Engineer: The target is the DUF3293 domain-containing protein from Nitrosomonas, and the surface our binder covers combines part of a helix with two nearby loops. One loop carries a phenylalanine and a tryptophan side by side; the helix offers an acidic residue. The binder is an 86-residue minibinder.
Target sequence: MILNNSEISPDLVTNYCRTVYQVGIGVDALNLHIDQYSKPLQELLVLKNVSNAVIVSAYNPFSQIQSHERNLTAHAALLEILRRDTVSIIESKNIDPSGFWADEKSICVFGMNIVTARALGRQFSQNAVVWIGCDAAPRIVLLR
Starting binder sequence: DAEQLLEMLERLVNIQRAYQQGDPEAGEKLRLPVYYLRRNQGMSPEALARLGEDPSLSPEERERFRQYSQEFRSAEEDLAAYLARQ

The two are predicted to dock like this:
Amino acid sequence: MILNNSEISPDLVTNYCRTVYQVGIGVDALNLHIDQYSKPLQELLVLKNVSNAVIVSAYNPFSQIQSHERNLTAHAALLEILRRDTVSIIESKNIDPSGFWADEKSICVFGMNIVTARALGRQFSQNAVVWIGCDAAPRIVLLR
Amino acid sequence: DAEQLLEMLERLVNIQRAYQQGDPEAGEKLRLPVYYLRRNQGMSPEALARLGEDPSLSPEERERFRQYSQEFRSAEEDLAAYLARQ
Repeated sequence: MILNNSEISPDLVTNYCRTVYQVGIGVDALNLHIDQYSKPLQELLVLKNVSNAVIVSAYNPFSQIQSHERNLTAHAALLEILRRDTVSIIESKNIDPSGFWADEKSICVFGMNIVTARALGRQFSQNAVVWIGCDAAPRIVLLR
Repeated sequence: DAEQLLEMLERLVNIQRAYQQGDPEAGEKLRLPVYYLRRNQGMSPEALARLGEDPSLSPEERERFRQYSQEFRSAEEDLAAYLARQ
């Protein structure tokens, strides 16, 4: 039996930390990096009049690969939940700079508190969410 | 999902090819994919060879897994050689 312990492996955490979190589409997209202050992100928080945000993905639950169709269905379900709430969102994309993992669709949700953000990530069986506090420096928050 | 796993294996081979062609960054790029496939997906040359004989897969999928069994072994050898030089 191959050991795939549910506690999040250091290799996966390393990968989450090197991932580029691209918020938005096109030339104005912000490329965010874990633990790095982003002035454009800070300006975006001010523009939206919020002090925090979270990036959440529904792709590949527990980092187990699944079909593109299932990933897109899960992403649509996440969007449906967020549309029912009065929250500001921006579509985002998680990009693996090595090219090994395919791009993951994600959503940057503005003004969501950390308790709700953790619950949302767990609802979609994610190992982690990307938390953005008022210092505009994204951080990995492990959910397990 | 067999198709997603095959796509990941193809991407691993592309990284390995860059390493074999002398890209200095490609050796380190092999580390996490090889560890992920081993630890998170339970892949080995032997496991891939077994998938190459799995009757629940299409003949095309079985052939691709048989090919990747040898390619994954080669990628592990290249990673080991890279790490020995660090």
What holds the two together at the start?

Analyst: Everything here, poses and verdicts alike, is computed from predicted structures; no binding has been measured. In the starting model, two binder helices do the work. On helix 1, Gln4 reaches the target's loop at Ile65 to Ser67, while Met8, Arg11, Leu12 and Ile15 gather around the target's Phe100. On helix 2, Leu32, Pro33, Tyr36 and Leu37 cover Phe100, Trp101 and the nearby helix, and Arg39 forms a salt bridge with the target's Asp11. This design is the first baseline.

Engineer: Round 1 is Gln4Glu, near the start of helix 1. What does a negative charge do there?

Analyst: It scores level with the baseline, which stays. Gln4 touches the target's Ile65 and Ser67 and hydrogen-bonds to the backbone of Gln66. Glu4 keeps only loose contact with that loop and His68. The lost hydrogen bond may therefore be worth little in this context.

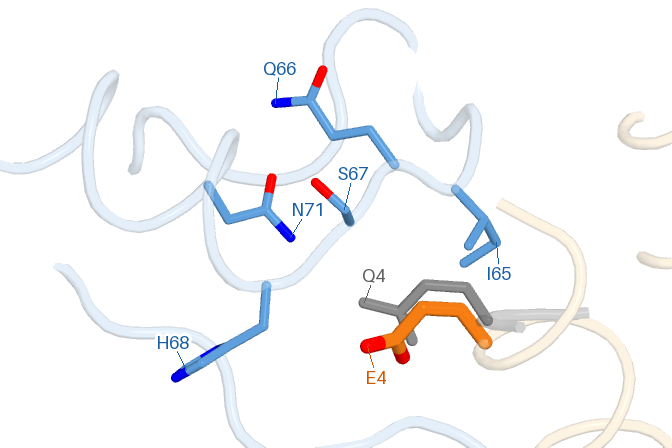
Close-up of Gln4Glu, with the old side chain gray, the new one orange and the target's Ile65, Gln66, Ser67, His68 and Asn71 blue. Dashes in these pictures mark polar contacts in a single prediction; the description keeps to bonds found in a majority of the models.

Engineer: Round 2 moves to helix 2 with a double mutation, Leu32Phe/Tyr35Arg. Both residues face the target's helix. How does the pair fare?

Analyst: By the model, the pair is more likely to bind, and it becomes the baseline. Leu32 sits against the target's Asp11, Arg18 and Trp101; Phe32 covers Asp11, Leu12, Asn15, Phe100 and Trp101. Tyr35 only rests on Asp11, whereas Arg35 forms a salt bridge with it. A larger aromatic surface and a matched charge plausibly both help, but the round can't divide the credit.

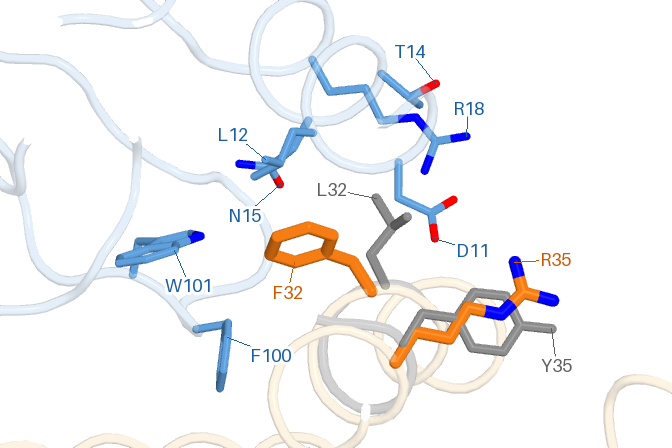
Close-up of Leu32Phe/Tyr35Arg with the target's Asp11, Leu12, Thr14, Asn15, Arg18, Phe100 and Trp101.

Engineer: Round 3 tries Gln4Glu again, now on the Phe32/Arg35 baseline. Does the new background change the answer?

Analyst: It does: this time the mutation scores below the baseline, so Gln4 remains. Gln4 touches the target's Ile65, Gln66 and Ser67, and Glu4 loses the Gln66 contact. Elsewhere, the binder's Arg11 gives up its hydrogen bond to the backbone of Gly99. A negative charge may suit this loop less well than a neutral amide, though the level result in round 1 keeps that tentative.

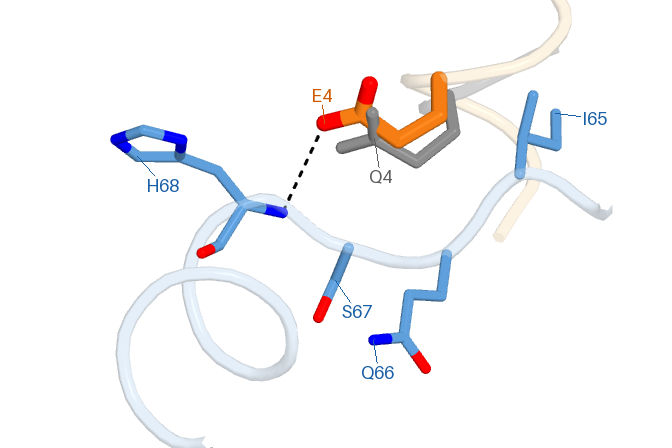
Close-up of Gln4Glu on the Phe32/Arg35 background, with the target's Ile65, Gln66, Ser67 and His68.

Engineer: Round 4 is Glu7Arg, a charge reversal on helix 1 at a residue with no steady target contact. Does it matter?

Analyst: The model rates it less likely to bind, and the baseline holds. Arg7 finds no steady contact either, and the binder's Arg11 even gains a hydrogen bond to the backbone of Phe100. The contacts don't explain the drop.

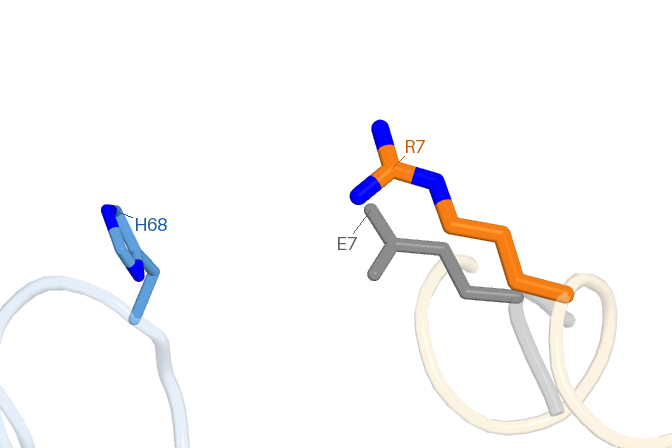
Close-up of Glu7Arg with the target's His68.

Engineer: Round 5 pairs Phe32Asn with Arg39Ala, both on helix 2. One swaps an aromatic ring for a small polar group; the other removes a positive charge. What happens?

Analyst: The double mutant scores far below the baseline and is dropped. Phe32 had covered five target residues from Asp11 to Trp101, and Arg39 had its salt bridge with Asp11. With both changed, the model no longer places the binder reliably, so there are no new contacts to read. Losing the ring and losing the charge could each hurt, and this round can't separate them.

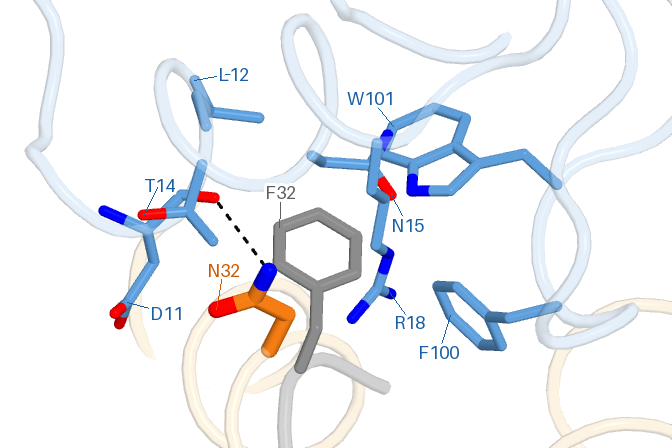
Close-up of Phe32Asn with the target's Asp11, Leu12, Thr14, Asn15, Arg18, Phe100 and Trp101.

Engineer: Round 6 is Phe32Glu/Leu37Met, putting an acid at 32 and a different hydrophobic residue at 37.

Analyst: Less likely to bind, by the model; the baseline is unchanged. Glu32 still reaches the target's Asp11, Leu12, Asn15 and Trp101, with a hydrogen bond to Trp101, but it loses Phe100. Met37 stays against Phe100, as Leu37 did. An acid beside the acidic Asp11 is a likely liability, though the two mutations aren't tested apart.

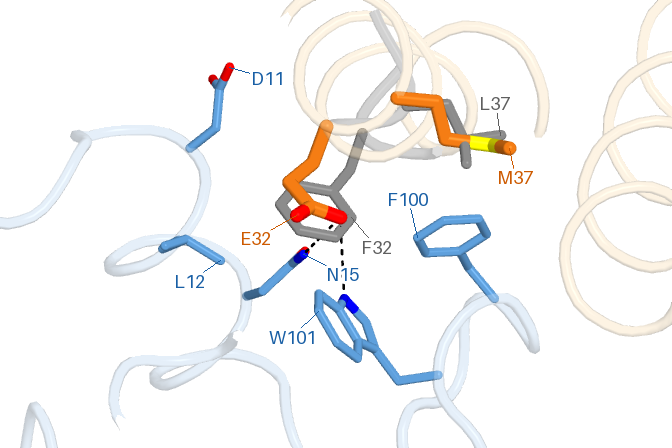
Close-up of Phe32Glu/Leu37Met with the target's Asp11, Leu12, Asn15, Phe100 and Trp101.

Engineer: Round 7 is Asp1Met, in the loop at the binder's very start. Is there anything to gain from a hydrophobic residue there?

Analyst: Nothing the model can see: it scores about even, and Asp1 is kept. Asp1 makes only a glancing contact with the target's Ser67, while Met1 settles against Ile65. One extra greasy contact at the chain's end probably adds little.

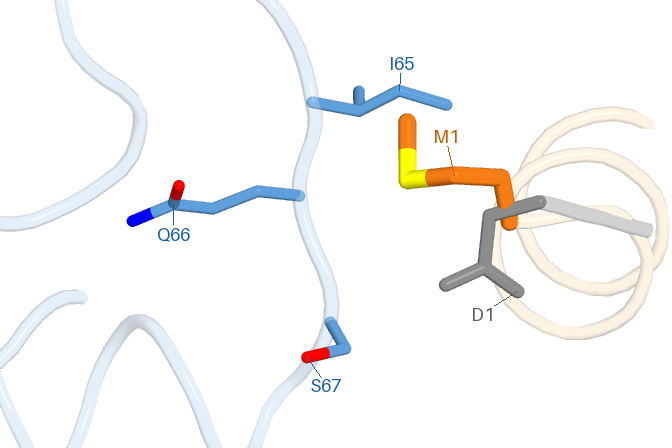
Close-up of Asp1Met with the target's Ile65, Gln66 and Ser67.

Engineer: Round 8 is Glu28Asp on helix 2, which keeps the charge but shortens the side chain. Glu28 bridges to the target's Arg18. Does the bridge survive?

Analyst: The score is essentially unchanged and the baseline stays, yet the bridge does not survive. Asp28 has no steady target contact, consistent with its shorter reach. That salt bridge seems to contribute little to the prediction.

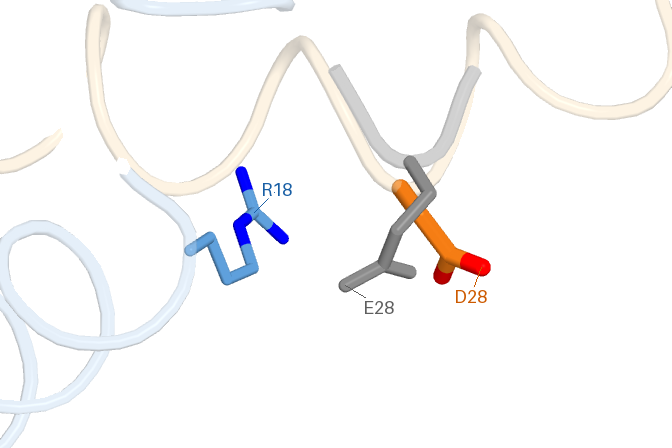
Close-up of Glu28Asp with the target's Arg18.

Engineer: Round 9 is Arg11Ile, in the middle of the helix 1 contact. Could a purely hydrophobic residue serve next to Phe100?

Analyst: It falls far below the baseline, so Arg11 stays. Arg11 lies along the target's Phe100 and Ala102 and hydrogen-bonds to the backbone of Gly99. With Ile11, the predicted placement can't be trusted. Isoleucine can't make a side-chain hydrogen bond, which may be part of the loss.

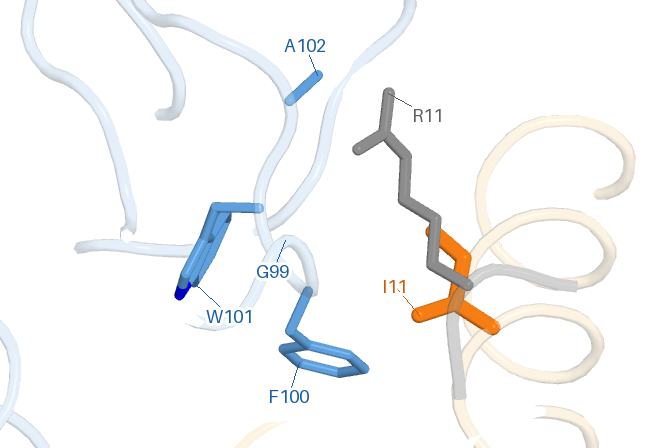
Close-up of Arg11Ile with the target's Gly99, Phe100, Trp101 and Ala102.

Engineer: Round 10 is Met8Leu, one hydrophobic residue for another on helix 1. Is that too subtle to register?

Analyst: No, it scores above the baseline and replaces it. Met8 touches the target's Ile65, Phe100 and Trp101; Leu8 keeps the first two but not Trp101. Meanwhile, the binder's Arg35 presses more closely on Asp11. Fewer direct contacts don't account for a gain, so the reason stays open.

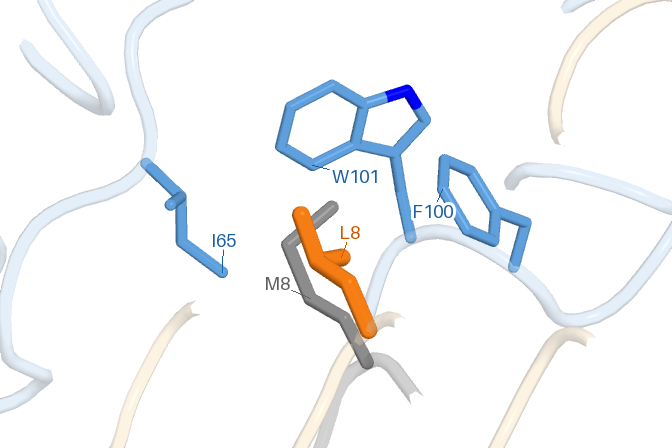
Close-up of Met8Leu with the target's Ile65, Phe100 and Trp101.

Engineer: Round 11 makes Phe32Asn alone, with Arg39 intact. Does that untangle round 5?

Analyst: Partly. The single mutation still scores far below the baseline, which stands. Again, Phe32's contacts with the target's Asp11, Leu12, Asn15, Phe100 and Trp101 give way to an unreliable placement. Losing the ring is enough for a collapse in the prediction, probably because asparagine is too small and polar to replace it. What Arg39Ala added remains unknown.

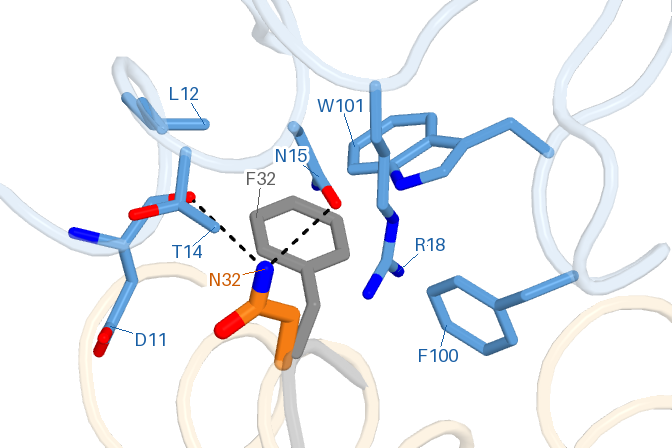
Close-up of Phe32Asn alone, with the target's Asp11, Leu12, Thr14, Asn15, Arg18, Phe100 and Trp101.

Engineer: Round 12 is Asn40Asp, late in helix 2, where Asn40 has only light contact with the target's Leu12 and Gln64. What does a negative charge change?

Analyst: The model finds it more likely to bind, and Asp40 joins the baseline. Its own light contacts are the same as before. Around it, the binder's Asp1 now meets Ser67, and Tyr36 and Gln41 meet Ile65, while Gln4 loses Gln66. Those shifts accompany the gain, but nothing at position 40 itself explains it.

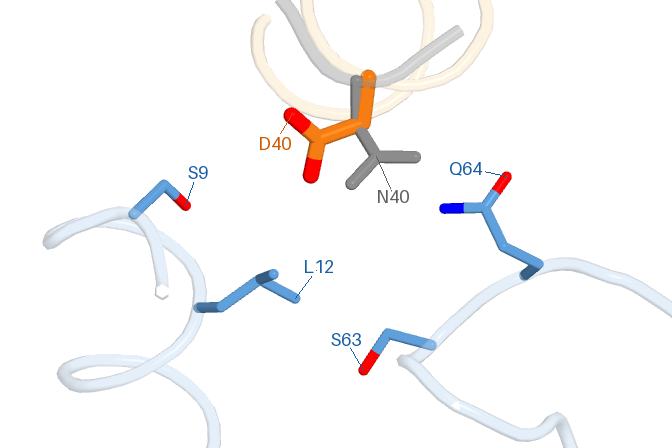
Close-up of Asn40Asp with the target's Ser9, Leu12, Ser63 and Gln64.

Engineer: Round 13 returns to position 32 with Phe32Ile. Is a hydrophobic residue enough, or does it have to be aromatic?

Analyst: Isoleucine scores below the baseline, so Phe32 stays. Ile32 keeps the target's Asp11, Asn15 and Trp101 and picks up Thr14, but misses Leu12 and Phe100. A smaller side chain without a ring probably covers this patch less fully.

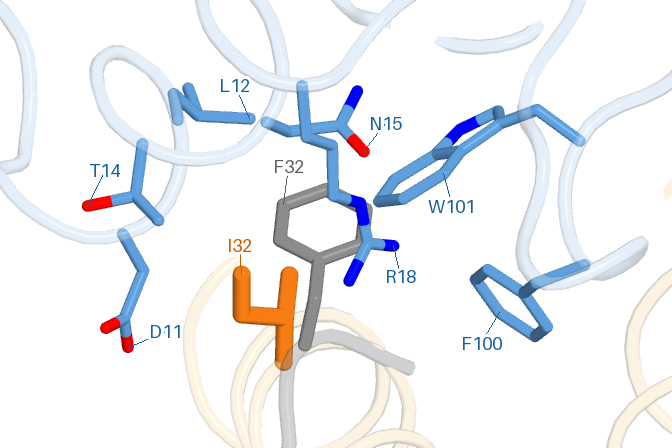
Close-up of Phe32Ile with the target's Asp11, Leu12, Thr14, Asn15, Arg18, Phe100 and Trp101.

Engineer: Round 14 is Asp1Met/Leu8Met, which restores the original methionine at 8 and puts another at the chain's start.

Analyst: The pair drops far below the baseline and goes no further. Met1 trades the target's Ser67 for Ile65, and Met8 touches the same Ile65, Phe100 and Trp101 as Leu8. Such similar contacts don't explain so large a fall, and neither mutation can be blamed alone.

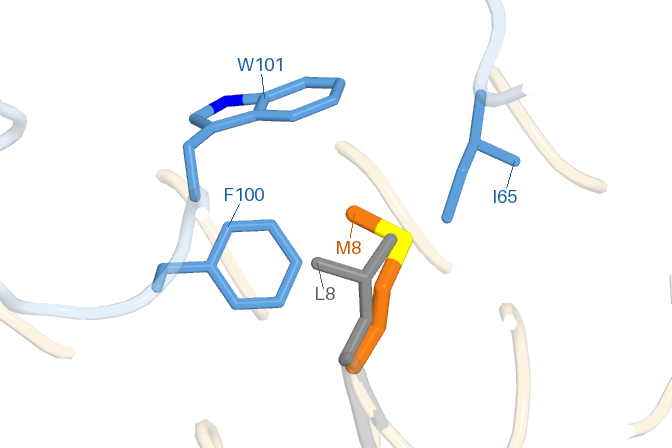
Close-up of Leu8Met with the target's Ile65, Phe100 and Trp101.

Engineer: Round 15 is Pro33Leu. Pro33 sits on helix 2 against the target's Phe100. Can a larger, more flexible hydrophobic residue take over?

Analyst: Not in this model: it scores far lower, and Pro33 is retained. The contact with Phe100 can't be followed, because the placement becomes unreliable. Proline's rigidity may matter here, but that is only a guess.

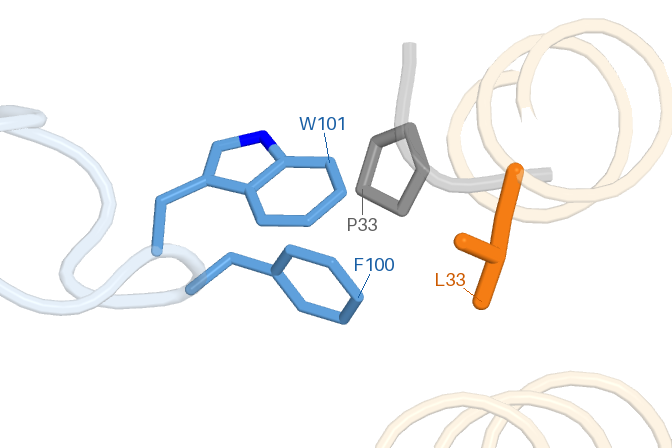
Close-up of Pro33Leu with the target's Phe100 and Trp101.

Engineer: Round 16 is Tyr36Phe, which removes just a hydroxyl. Tyr36 hydrogen-bonds to the backbone of the target's Ser63. Does the ring suffice?

Analyst: Less likely to bind, by the model, so Tyr36 stays. Phe36 still covers Phe100 and Trp101 and gains Leu12, but loses Ile65 and the Ser63 hydrogen bond. The binder's Gln41 also loses its hydrogen bond to Gln64. The missing hydroxyl is the likeliest reason.

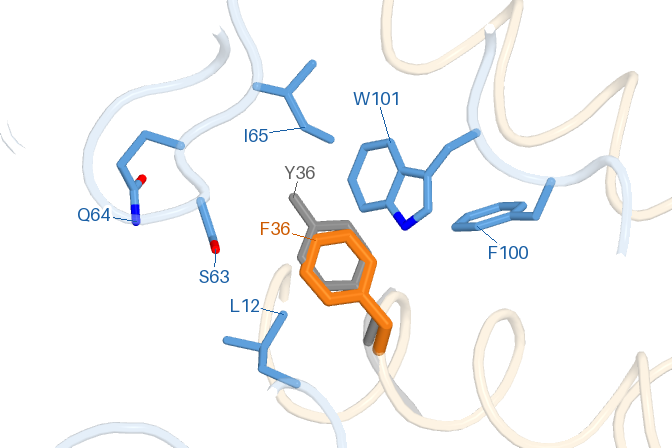
Close-up of Tyr36Phe with the target's Leu12, Ser63, Gln64, Ile65, Phe100 and Trp101.

Engineer: Round 17 is Glu61Gln, on helix 4, away from the interface. Does removing a charge there register?

Analyst: There is no real difference in score, and the baseline keeps Glu61. Neither side chain has a steady target contact, which fits the flat result.

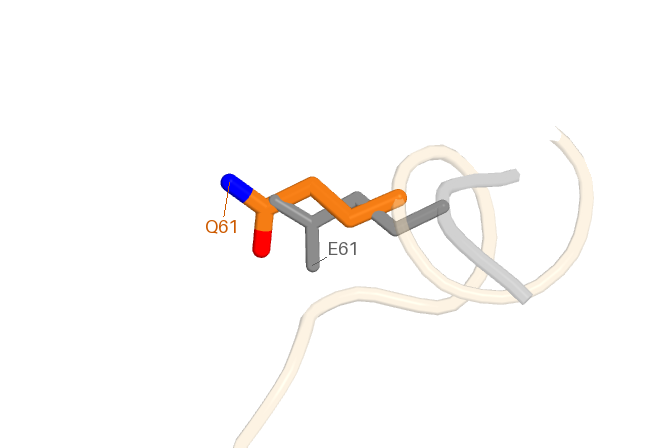
Close-up of Glu61Gln, with no target residue close enough to be drawn.

Engineer: Round 18 combines two mutations already seen, Gln4Glu/Phe32Ile. Do they behave differently together?

Analyst: Together they score below the baseline, which remains. Glu4 keeps the target's Ser67 but loses Ile65; Ile32 again misses Leu12 and Phe100. Phe32Ile was already unfavorable alone, so the smaller side chain probably contributes, while Glu4's share is unclear.

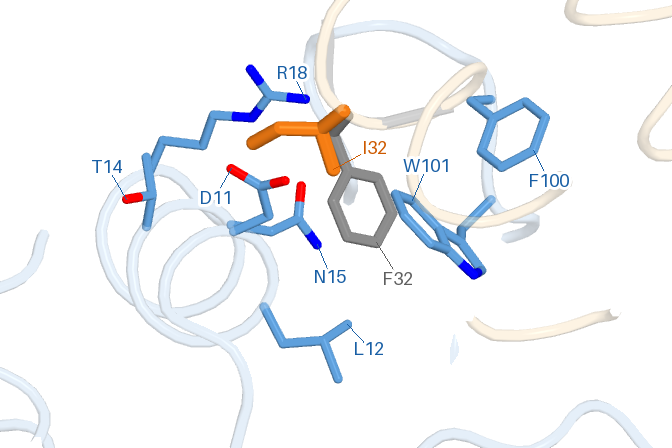
Close-up of Phe32Ile from the Gln4Glu/Phe32Ile design, with the target's Asp11, Leu12, Thr14, Asn15, Arg18, Phe100 and Trp101.

Engineer: Round 19 is Asp1Met/Phe32Ile. How does that pairing compare?

Analyst: Far below the baseline, which stands. Asp1's contact with the target's Ser67 and Phe32's broad coverage are both replaced by a placement the model can't settle. Phe32Ile alone cost less, so the combination looks worse, but Asp1Met has not been tried alone on this background.

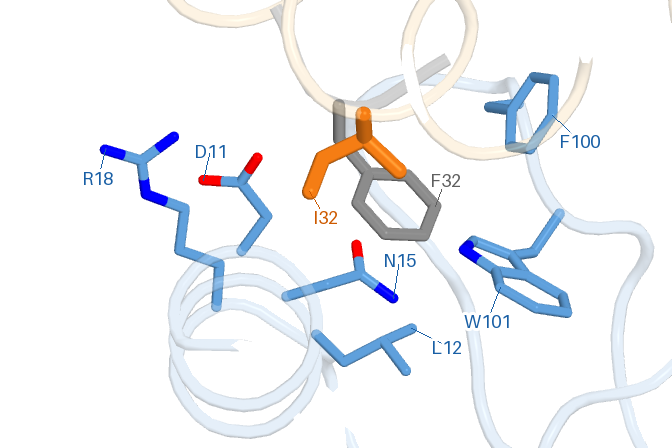
Close-up of Phe32Ile from the Asp1Met/Phe32Ile design, with the target's Asp11, Leu12, Asn15, Arg18, Phe100 and Trp101.

Engineer: Which design finishes on top, and what sets it apart from the start?

Analyst: The round 12 design, carrying Met8Leu, Leu32Phe, Tyr35Arg and Asn40Asp. It scores far above the start, with a confidently predicted interface.
Final binder sequence: DAEQLLELLERLVNIQRAYQQGDPEAGEKLRFPVRYLRRDQGMSPEALARLGEDPSLSPEERERFRQYSQEFRSAEEDLAAYLARQ

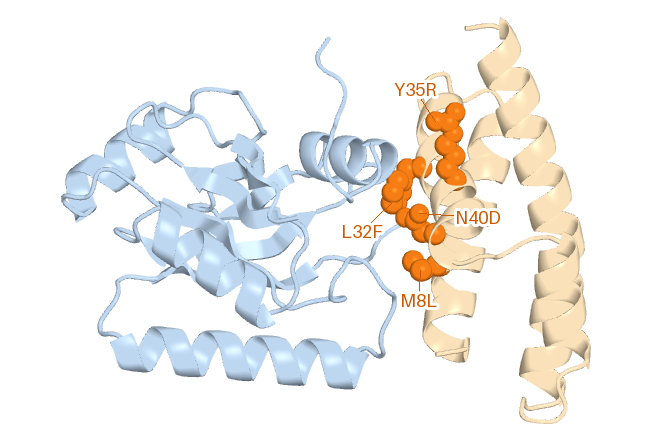
The whole final complex, with the target pale blue, the binder pale orange and the side chains that differ from the start shown as orange spheres.

Engineer: So what does this target want from a binder?

Analyst: The predictions favor a broad aromatic at 32, over the target's Asp11, Leu12, Asn15, Phe100 and Trp101. Isoleucine falls short there, asparagine fails badly, and glutamate does poorly in a pair. Around Phe100, they favor keeping Pro33 and Arg11, since the single replacements tried, leucine and isoleucine, are strongly disfavored. Position 36 wants tyrosine: a ring plus a hydroxyl that can reach the backbone of Ser63.

Near Asp11, positive side chains at 35 and 39 make chemical sense, but neither has been isolated. Leucine is preferred to methionine at 8 and aspartate to asparagine at 40, for reasons the contacts don't show. At 4, glutamine is the safer choice, since glutamate is at best neutral. Avoid small polar or acidic residues at 32, and don't assume that a residue without target contact is free to change: Glu61Gln is neutral, but Glu7Arg is not.